The binder covers a patch of a Paracoccaceae glutathione peroxidase where surface loops meet helices. It is an 83-residue minibinder, and its third and fourth helices supply most of the contacts.

Target sequence: MFAQPLSGPAPRWSLPSIEGGVISSSDFKGKALLLVNSASLCGYTPQYTGLQALQDKWGDRGLVVLAVPSDDFNQEKDSNGAVKEFCELTFGLSLPMAEISHVTGPEAAGPYPWLAQELGFVPRWNFNKVLFDGEGRVIGTWGSGAEPLGGEIEAAVSAALS

Starting binder: QSRREALRELQEGLRELLRKKGSPEYWRAQGLSPERSRIQVQYIEMMAELLDRRGRRAVEEAPSDEEFDREMRRLFRTLELLN

Modelled complex:
Amino acid sequence: MFAQPLSGPAPRWSLPSIEGGVISSSDFKGKALLLVNSASLCGYTPQYTGLQALQDKWGDRGLVVLAVPSDDFNQEKDSNGAVKEFCELTFGLSLPMAEISHVTGPEAAGPYPWLAQELGFVPRWNFNKVLFDGEGRVIGTWGSGAEPLGGEIEAAVSAALS
Amino acid sequence: QSRREALRELQEGLRELLRKKGSPEYWRAQGLSPERSRIQVQYIEMMAELLDRRGRRAVEEAPSDEEFDREMRRLFRTLELLN
Repeated sequence: MFAQPLSGPAPRWSLPSIEGGVISSSDFKGKALLLVNSASLCGYTPQYTGLQALQDKWGDRGLVVLAVPSDDFNQEKDSNGAVKEFCELTFGLSLPMAEISHVTGPEAAGPYPWLAQELGFVPRWNFNKVLFDGEGRVIGTWGSGAEPLGGEIEAAVSAALS
Repeated sequence: QSRREALRELQEGLRELLRKKGSPEYWRAQGLSPERSRIQVQYIEMMAELLDRRGRRAVEEAPSDEEFDREMRRLFRTLELLN
């Protein structure tokens, strides 16, 4: 049901931070993590507003929303600086964000190779979502059309933090 | 005068963006499904309206030439990214 994990704990993973330094899965121990592959030029890019609102609503309760920009679907800029500037200026975004990364194929970064191997989860487009519980187990996945607020994603976040 | 010239340049760029990328046929030619193409056009239209509104506000309300120039650079940068 809502609280049943789809996986065991994910192995430790990391992604380079768009701010410099490293985003480690250990930074999220004890927190719910919503992982979202993203892009700046996609029709679904307005979901950043809902993702920021979700973070704002649930952050003090233990949610982290992490964006992973990717050009795998040919809708991203070609530099981290351009992505960062665009997101901040256009959406007021303050979510933690990785550097532009691959999320599909043999060069997939962070947890994406494990998600593919363990669950058959490979992003099919921009703004696919994965929710991890505080022990790093996957408790939900959603495609591009799932809105961050008011639906299944927010319900799963609420359940994970209860 | 000079502010209105910058706004007209922005608005011309926005019209060109909409002419080229405000069409589902453009996006389907790029390989997007019909649904993704419609959603993409909605994004282009939304961004064009946002940039136009911010440009008009900057002309009317920017408290200094420096603040006006900063805002217009942001808007032109965003237009460039959308192209």

All structures and binding effects here are computed, and none has been tested by experiment. Every mutation is made in the binder, starting from the running best.

## Position 39

Is lysine in place of Ile39 expected to raise or lower affinity?

Prediction: Neither, so the starting design stays. Like isoleucine, lysine rests against the target's Gly43 and Tyr44, probably because its hydrocarbon stem can do similar packing.

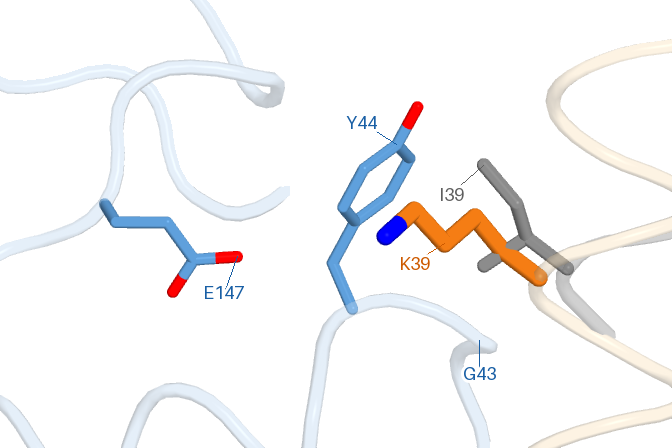
Lysine in place of Ile39 near target Gly43 and Tyr44, with the old side chain gray, the new one orange and target residues blue. The close-ups each come from a single predicted structure, whose polar contacts are dashed; the discussion ignores those that don't recur across predictions.

## Positions 36, 39 and 40

Where does a variant with tyrosine in place of Arg36, lysine in place of Ile39 and arginine in place of Gln40 stand against the running best?

Prediction: Far behind, with no reliable bound pose. In the running best, Arg36 leans on target Trp125, while Gln40 hydrogen-bonds to target Gln75 and the backbone of Leu41 and Gly43. Arginine may fit that network poorly, but the tyrosine could also be responsible.

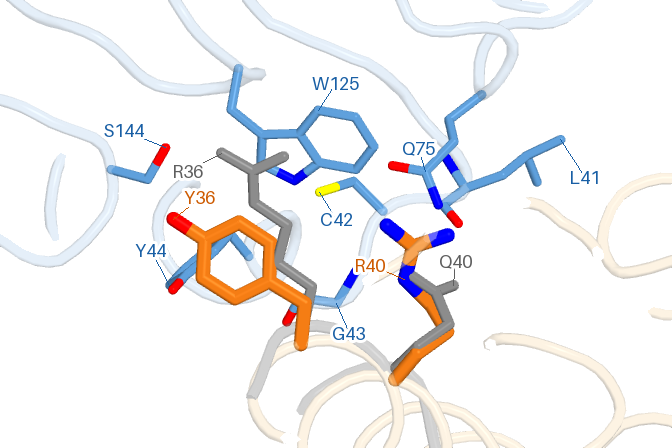
Arginine in place of Gln40 and tyrosine in place of Arg36, overlaid on the earlier pose near target Leu41, Gly43, Gln75 and Trp125.

## Position 27

Does valine in place of Trp27 enhance binding?

Prediction: Yes, and this variant becomes the running best. Neither residue, in the binder's second helix, keeps steady contact with the target, so the effect is presumably indirect. Elsewhere, binder Leu81 trades packing on target Lys77 for Ala82 and Glu85, and binder Thr78 eases off target Phe86.

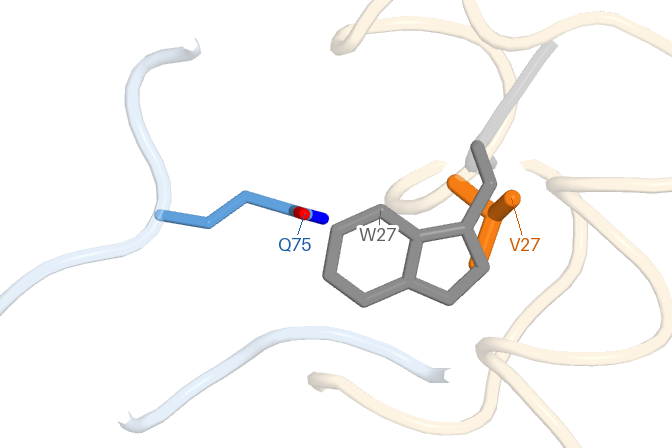
Valine in place of Trp27, shown with target Gln75.

## Positions 40, 74 and 81

Should tyrosine in place of Gln40, leucine in place of Arg74 and glutamate in place of Leu81 go forward together?

Prediction: No; they seem to undermine binding severely, and no dependable pose emerges. The variant removes Gln40's amide and Arg74's side chain beside target Leu89. It also puts a negative charge where Leu81 packs against target Ala82, Glu85 and Phe86. Any of these could contribute.

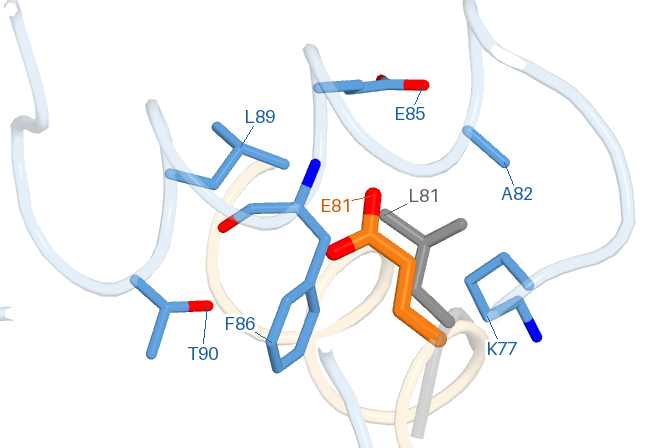
Glutamate in place of Leu81, overlaid on the earlier pose near target Ala82, Glu85 and Phe86.

## Position 81

Does isoleucine in place of Leu81 weaken the binder's hold?

Prediction: Yes, greatly, and the binder finds no convincing placement. Leu81, near the end of the fourth helix, combines its packing with a backbone hydrogen bond to target Lys77. Isoleucine is similarly hydrophobic but branches closer to the backbone, which suggests that shape matters here.

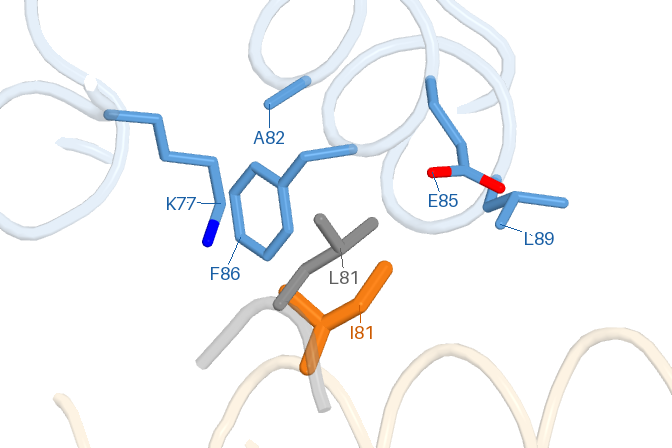
Isoleucine in place of Leu81 beside target Lys77, Ala82, Glu85 and Phe86.

## Position 39 alongside Val27

True or false: with Val27 present, lysine in place of Ile39 changes binding very little.

Prediction: True, and the running best is unchanged. Packing on target Gly43 and Tyr44 persists. A hydrogen bond appears between binder Glu35 and target Tyr44, without evident benefit.

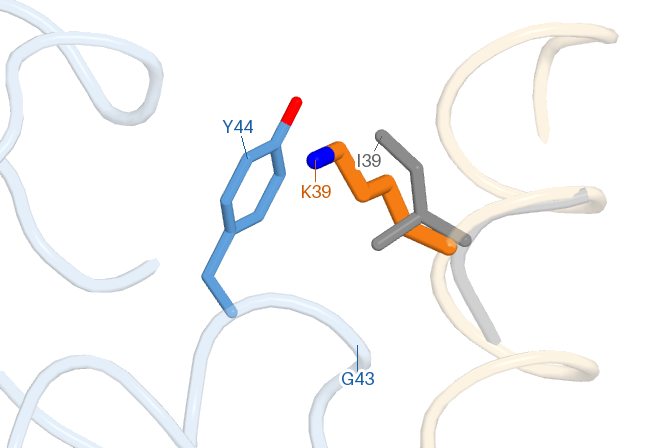
Lysine in place of Ile39 beside target Gly43 and Tyr44.

## Positions 36, 78 and 81

Are tyrosine in place of Arg36, glutamine in place of Thr78 and isoleucine in place of Leu81 together expected to raise or lower affinity?

Prediction: Expected to lower it sharply, leaving the pose uncertain. Ile81 does comparable damage alone, so this says little about replacing Arg36, on target Trp125, or Thr78, which only grazes target Phe86, Leu89 and Thr90.

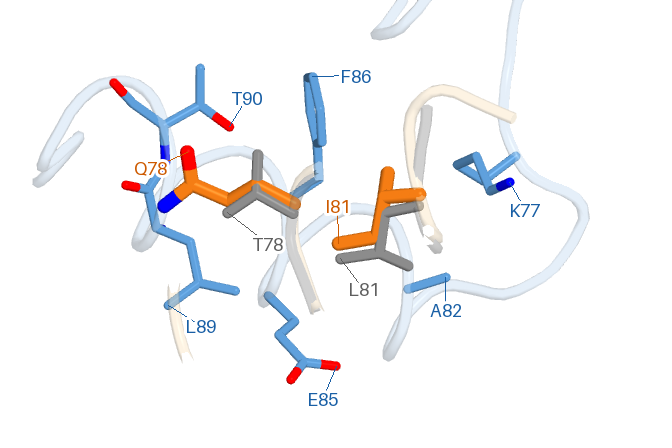
Isoleucine in place of Leu81 and glutamine in place of Thr78, overlaid on the earlier pose near target Glu85, Phe86, Leu89 and Thr90.

## Another side chain at 81

Where does methionine in place of Leu81 stand against the running best?

Prediction: Behind it. Methionine keeps leucine's contacts and adds packing on target Lys77, so the contacts alone do not explain the loss. Its more flexible chain may cost more to hold still.

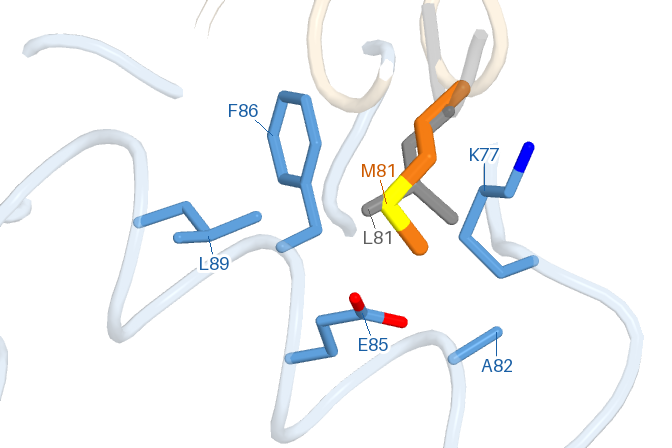
Methionine in place of Leu81 among target Lys77, Ala82, Glu85 and Phe86.

## Positions 36, 39 and 43

Does a variant with isoleucine in place of Arg36, aspartate in place of Ile39 and serine in place of Tyr43 enhance binding?

Prediction: No, it reduces binding greatly, and the pose shifts. Tyr43 lies across the target from Leu41 to Pro46, whereas serine reaches only Leu41 and Cys42. Asp39 hydrogen-bonds to target Gly43 and Gln75 but leaves Tyr44, and Ile36 touches target Gln75 as well as Trp125. Binder Leu32 and Gln40 also lose contacts. The new hydrogen bonds apparently cannot repay the lost packing, though no mutation is isolated.

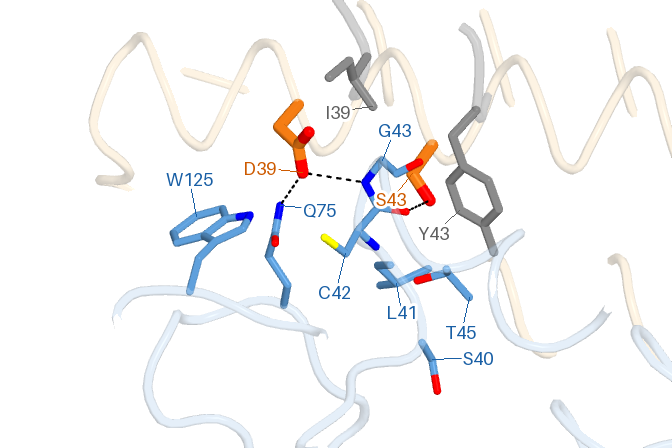
Serine in place of Tyr43 and aspartate in place of Ile39 near target Leu41, Cys42, Gly43 and Gln75.

## Positions 36, 43 and 77

Should alanine in place of Arg36, arginine in place of Tyr43 and glutamine in place of Arg77 be carried forward?

Prediction: No; binding seems to suffer badly, with no trustworthy pose. The variant gives up the long side chain on target Trp125, the ring over target Cys42, and the charge behind Arg77's salt bridge to target Glu85. Their separate costs are unknown.

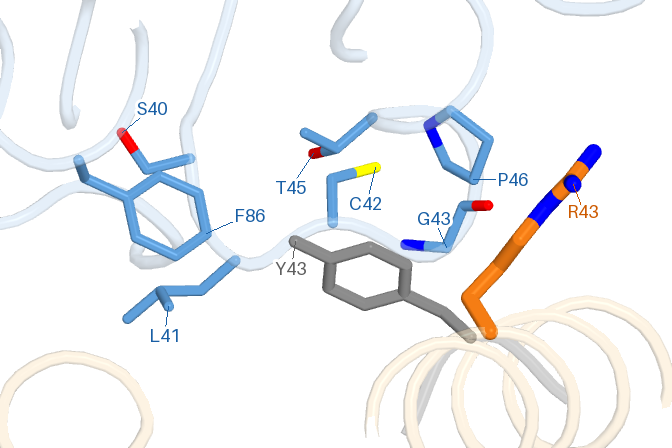
Arginine in place of Tyr43, overlaid on the earlier pose near target Ser40, Leu41, Cys42 and Pro46.

## Position 78

Does isoleucine in place of Thr78 loosen the binder's hold?

Prediction: No, the hold becomes firmer, and this is the new running best. Where threonine merely brushes the target helix, isoleucine packs against its Leu89. A larger nonpolar side chain plausibly suits this greasy surface. Binder Arg54 also gains a hydrogen bond to the backbone of that leucine.

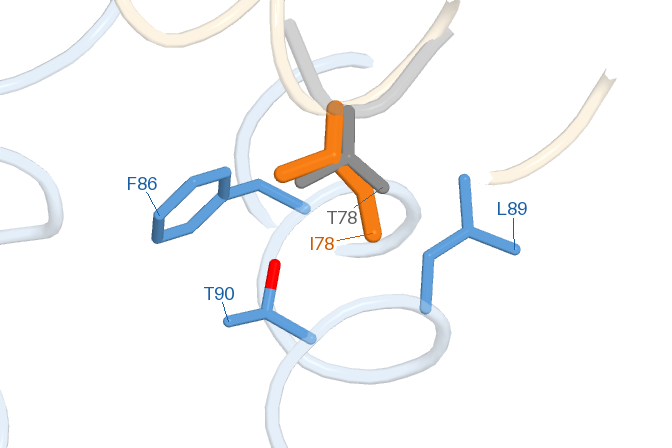
Isoleucine in place of Thr78 beside target Phe86, Leu89 and Thr90.

## Position 43

True or false: phenylalanine in place of Tyr43 changes binding very little.

Prediction: True, so tyrosine stays. The hydrogen bond to the target's Ser40 backbone disappears, but the ring still covers Leu41, Cys42, Gly43, Thr45 and Pro46. The ring therefore seems to matter more than the hydroxyl.

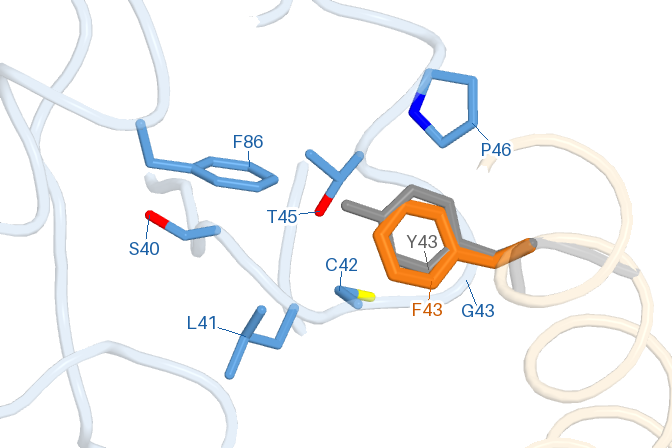
Phenylalanine in place of Tyr43 near target Ser40, Leu41, Cys42, Gly43, Thr45 and Pro46.

## Position 40

Is asparagine in place of Gln40 expected to raise or lower affinity?

Prediction: Expected to lower it. Asparagine keeps the hydrogen bonds to target Gly43 and Gln75, but loses the one to Leu41 and the packing on Cys42. One carbon shorter, it probably cannot reach as far into the loop.

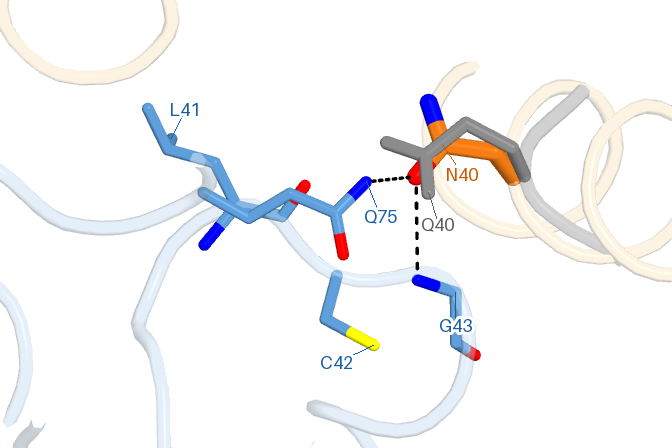
Asparagine in place of Gln40 near target Leu41, Cys42, Gly43 and Gln75.

## Returning to 81

Where does proline in place of Leu81 stand against the running best?

Prediction: Far behind, without a credible pose. Proline lacks leucine's reach toward target Glu85 and Phe86. It may also distort the helix end whose backbone hydrogen-bonds to target Lys77.

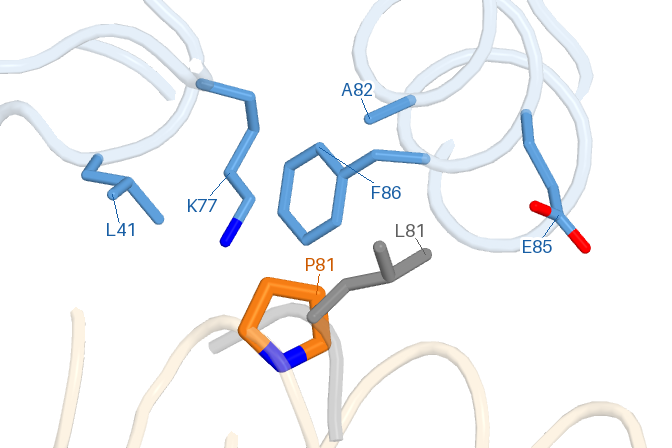
Proline in place of Leu81, overlaid on the earlier pose near target Lys77, Glu85 and Phe86.

## Position 54

Does valine in place of Arg54 enhance binding?

Prediction: No, it reduces binding. Arginine reaches from the third helix to hydrogen-bond with the target's Leu89 backbone, while short, nonpolar valine makes no lasting contact. Binder Arg74 picks up a bond to that backbone, apparently without making up the difference.

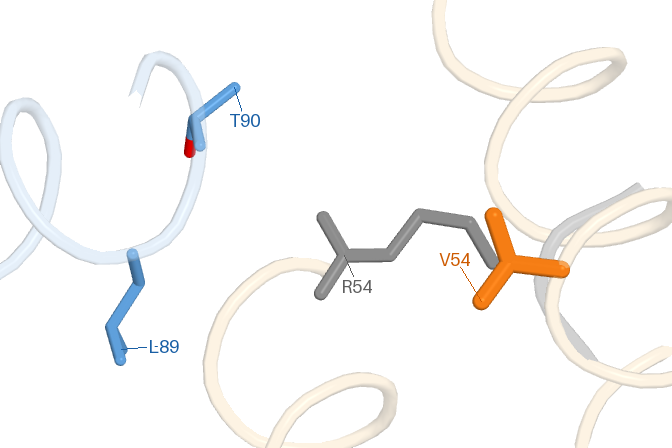
Valine in place of Arg54, shown with target Leu89 and Thr90.

## Positions 39, 54 and 74

Should valine in place of Ile39, glutamate in place of Arg54 and tryptophan in place of Arg74 be adopted?

Prediction: No; they seem to weaken binding greatly. Val39 still packs on target Gly43 and Tyr44, and Trp74 on target Leu89, but Glu54 loses the backbone hydrogen bond. That loss echoes the Val54 variant, though the other mutations may add to the decline.

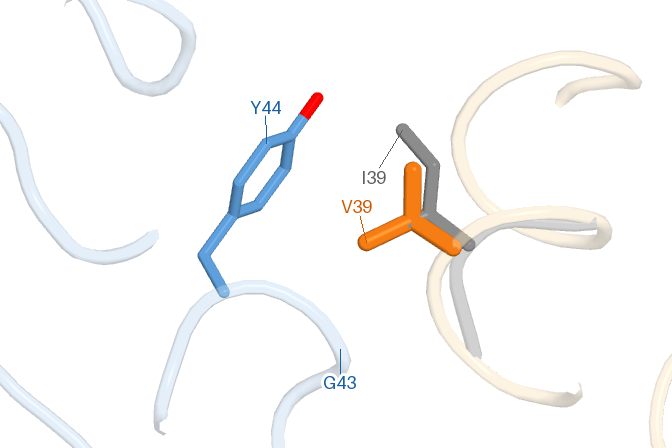
Valine in place of Ile39 beside target Gly43 and Tyr44.

## Positions 39, 46 and 74

Do lysine in place of Ile39, tyrosine in place of Met46 and alanine in place of Arg74 together reduce the binder's hold?

Prediction: No, the hold becomes firmer, and all three are kept. Lys39 retains the packing on target Gly43 and Tyr44, Tyr46 takes over methionine's contact with target Pro46, and Ala74 scarcely reaches target Leu89. Aromatic rings often sit well against proline, and Lys39 alone is neutral in earlier variants, but no single mutation can be credited.

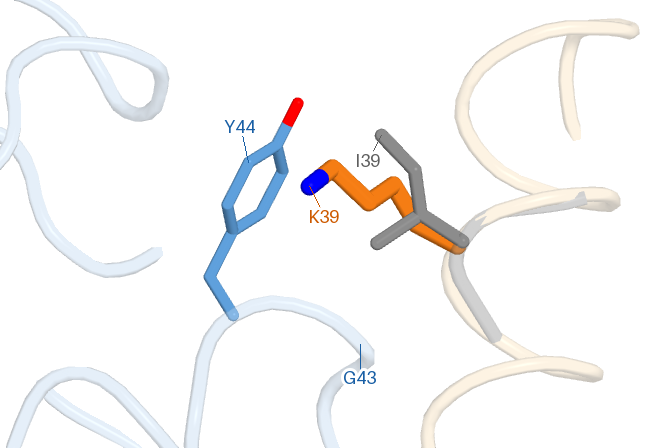
Lysine in place of Ile39 next to target Gly43 and Tyr44.

## The resulting design

The overall best carries Val27, Lys39, Tyr46, Ala74 and Ile78. It is predicted to bind far better than the starting design, with a confidently modelled interface.

Final binder: QSRREALRELQEGLRELLRKKGSPEYVRAQGLSPERSRKQVQYIEYMAELLDRRGRRAVEEAPSDEEFDREMRALFRILELLN

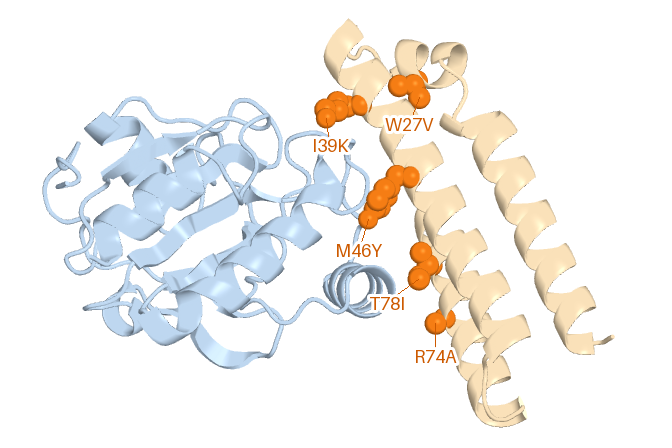
The final complex, with the target pale blue, the binder pale orange and side chains that differ from the start as orange spheres.

## What this target wants

Along the target's Ser40 to Pro46 stretch, the predictions favor glutamine at binder position 40, long enough to hydrogen-bond into the loop, and an aromatic ring at 43, with or without a hydroxyl. Position 39 accepts isoleucine or lysine.

Against the target helix bearing Phe86 and Leu89, they favor isoleucine over threonine at binder position 78, leucine specifically at 81, and arginine at 54 to reach the backbone. Binder Arg36 on target Trp125 and binder Arg77 paired with target Glu85 are sensible to keep, though neither is changed alone. Away from steady contact, valine is favored over tryptophan at 27, while Tyr46 and Ala74 are supported only in combination.

The predictions argue against shortening Gln40, stripping the hydrogen-bonding side chain from 54, or replacing Leu81, even with another hydrophobic residue.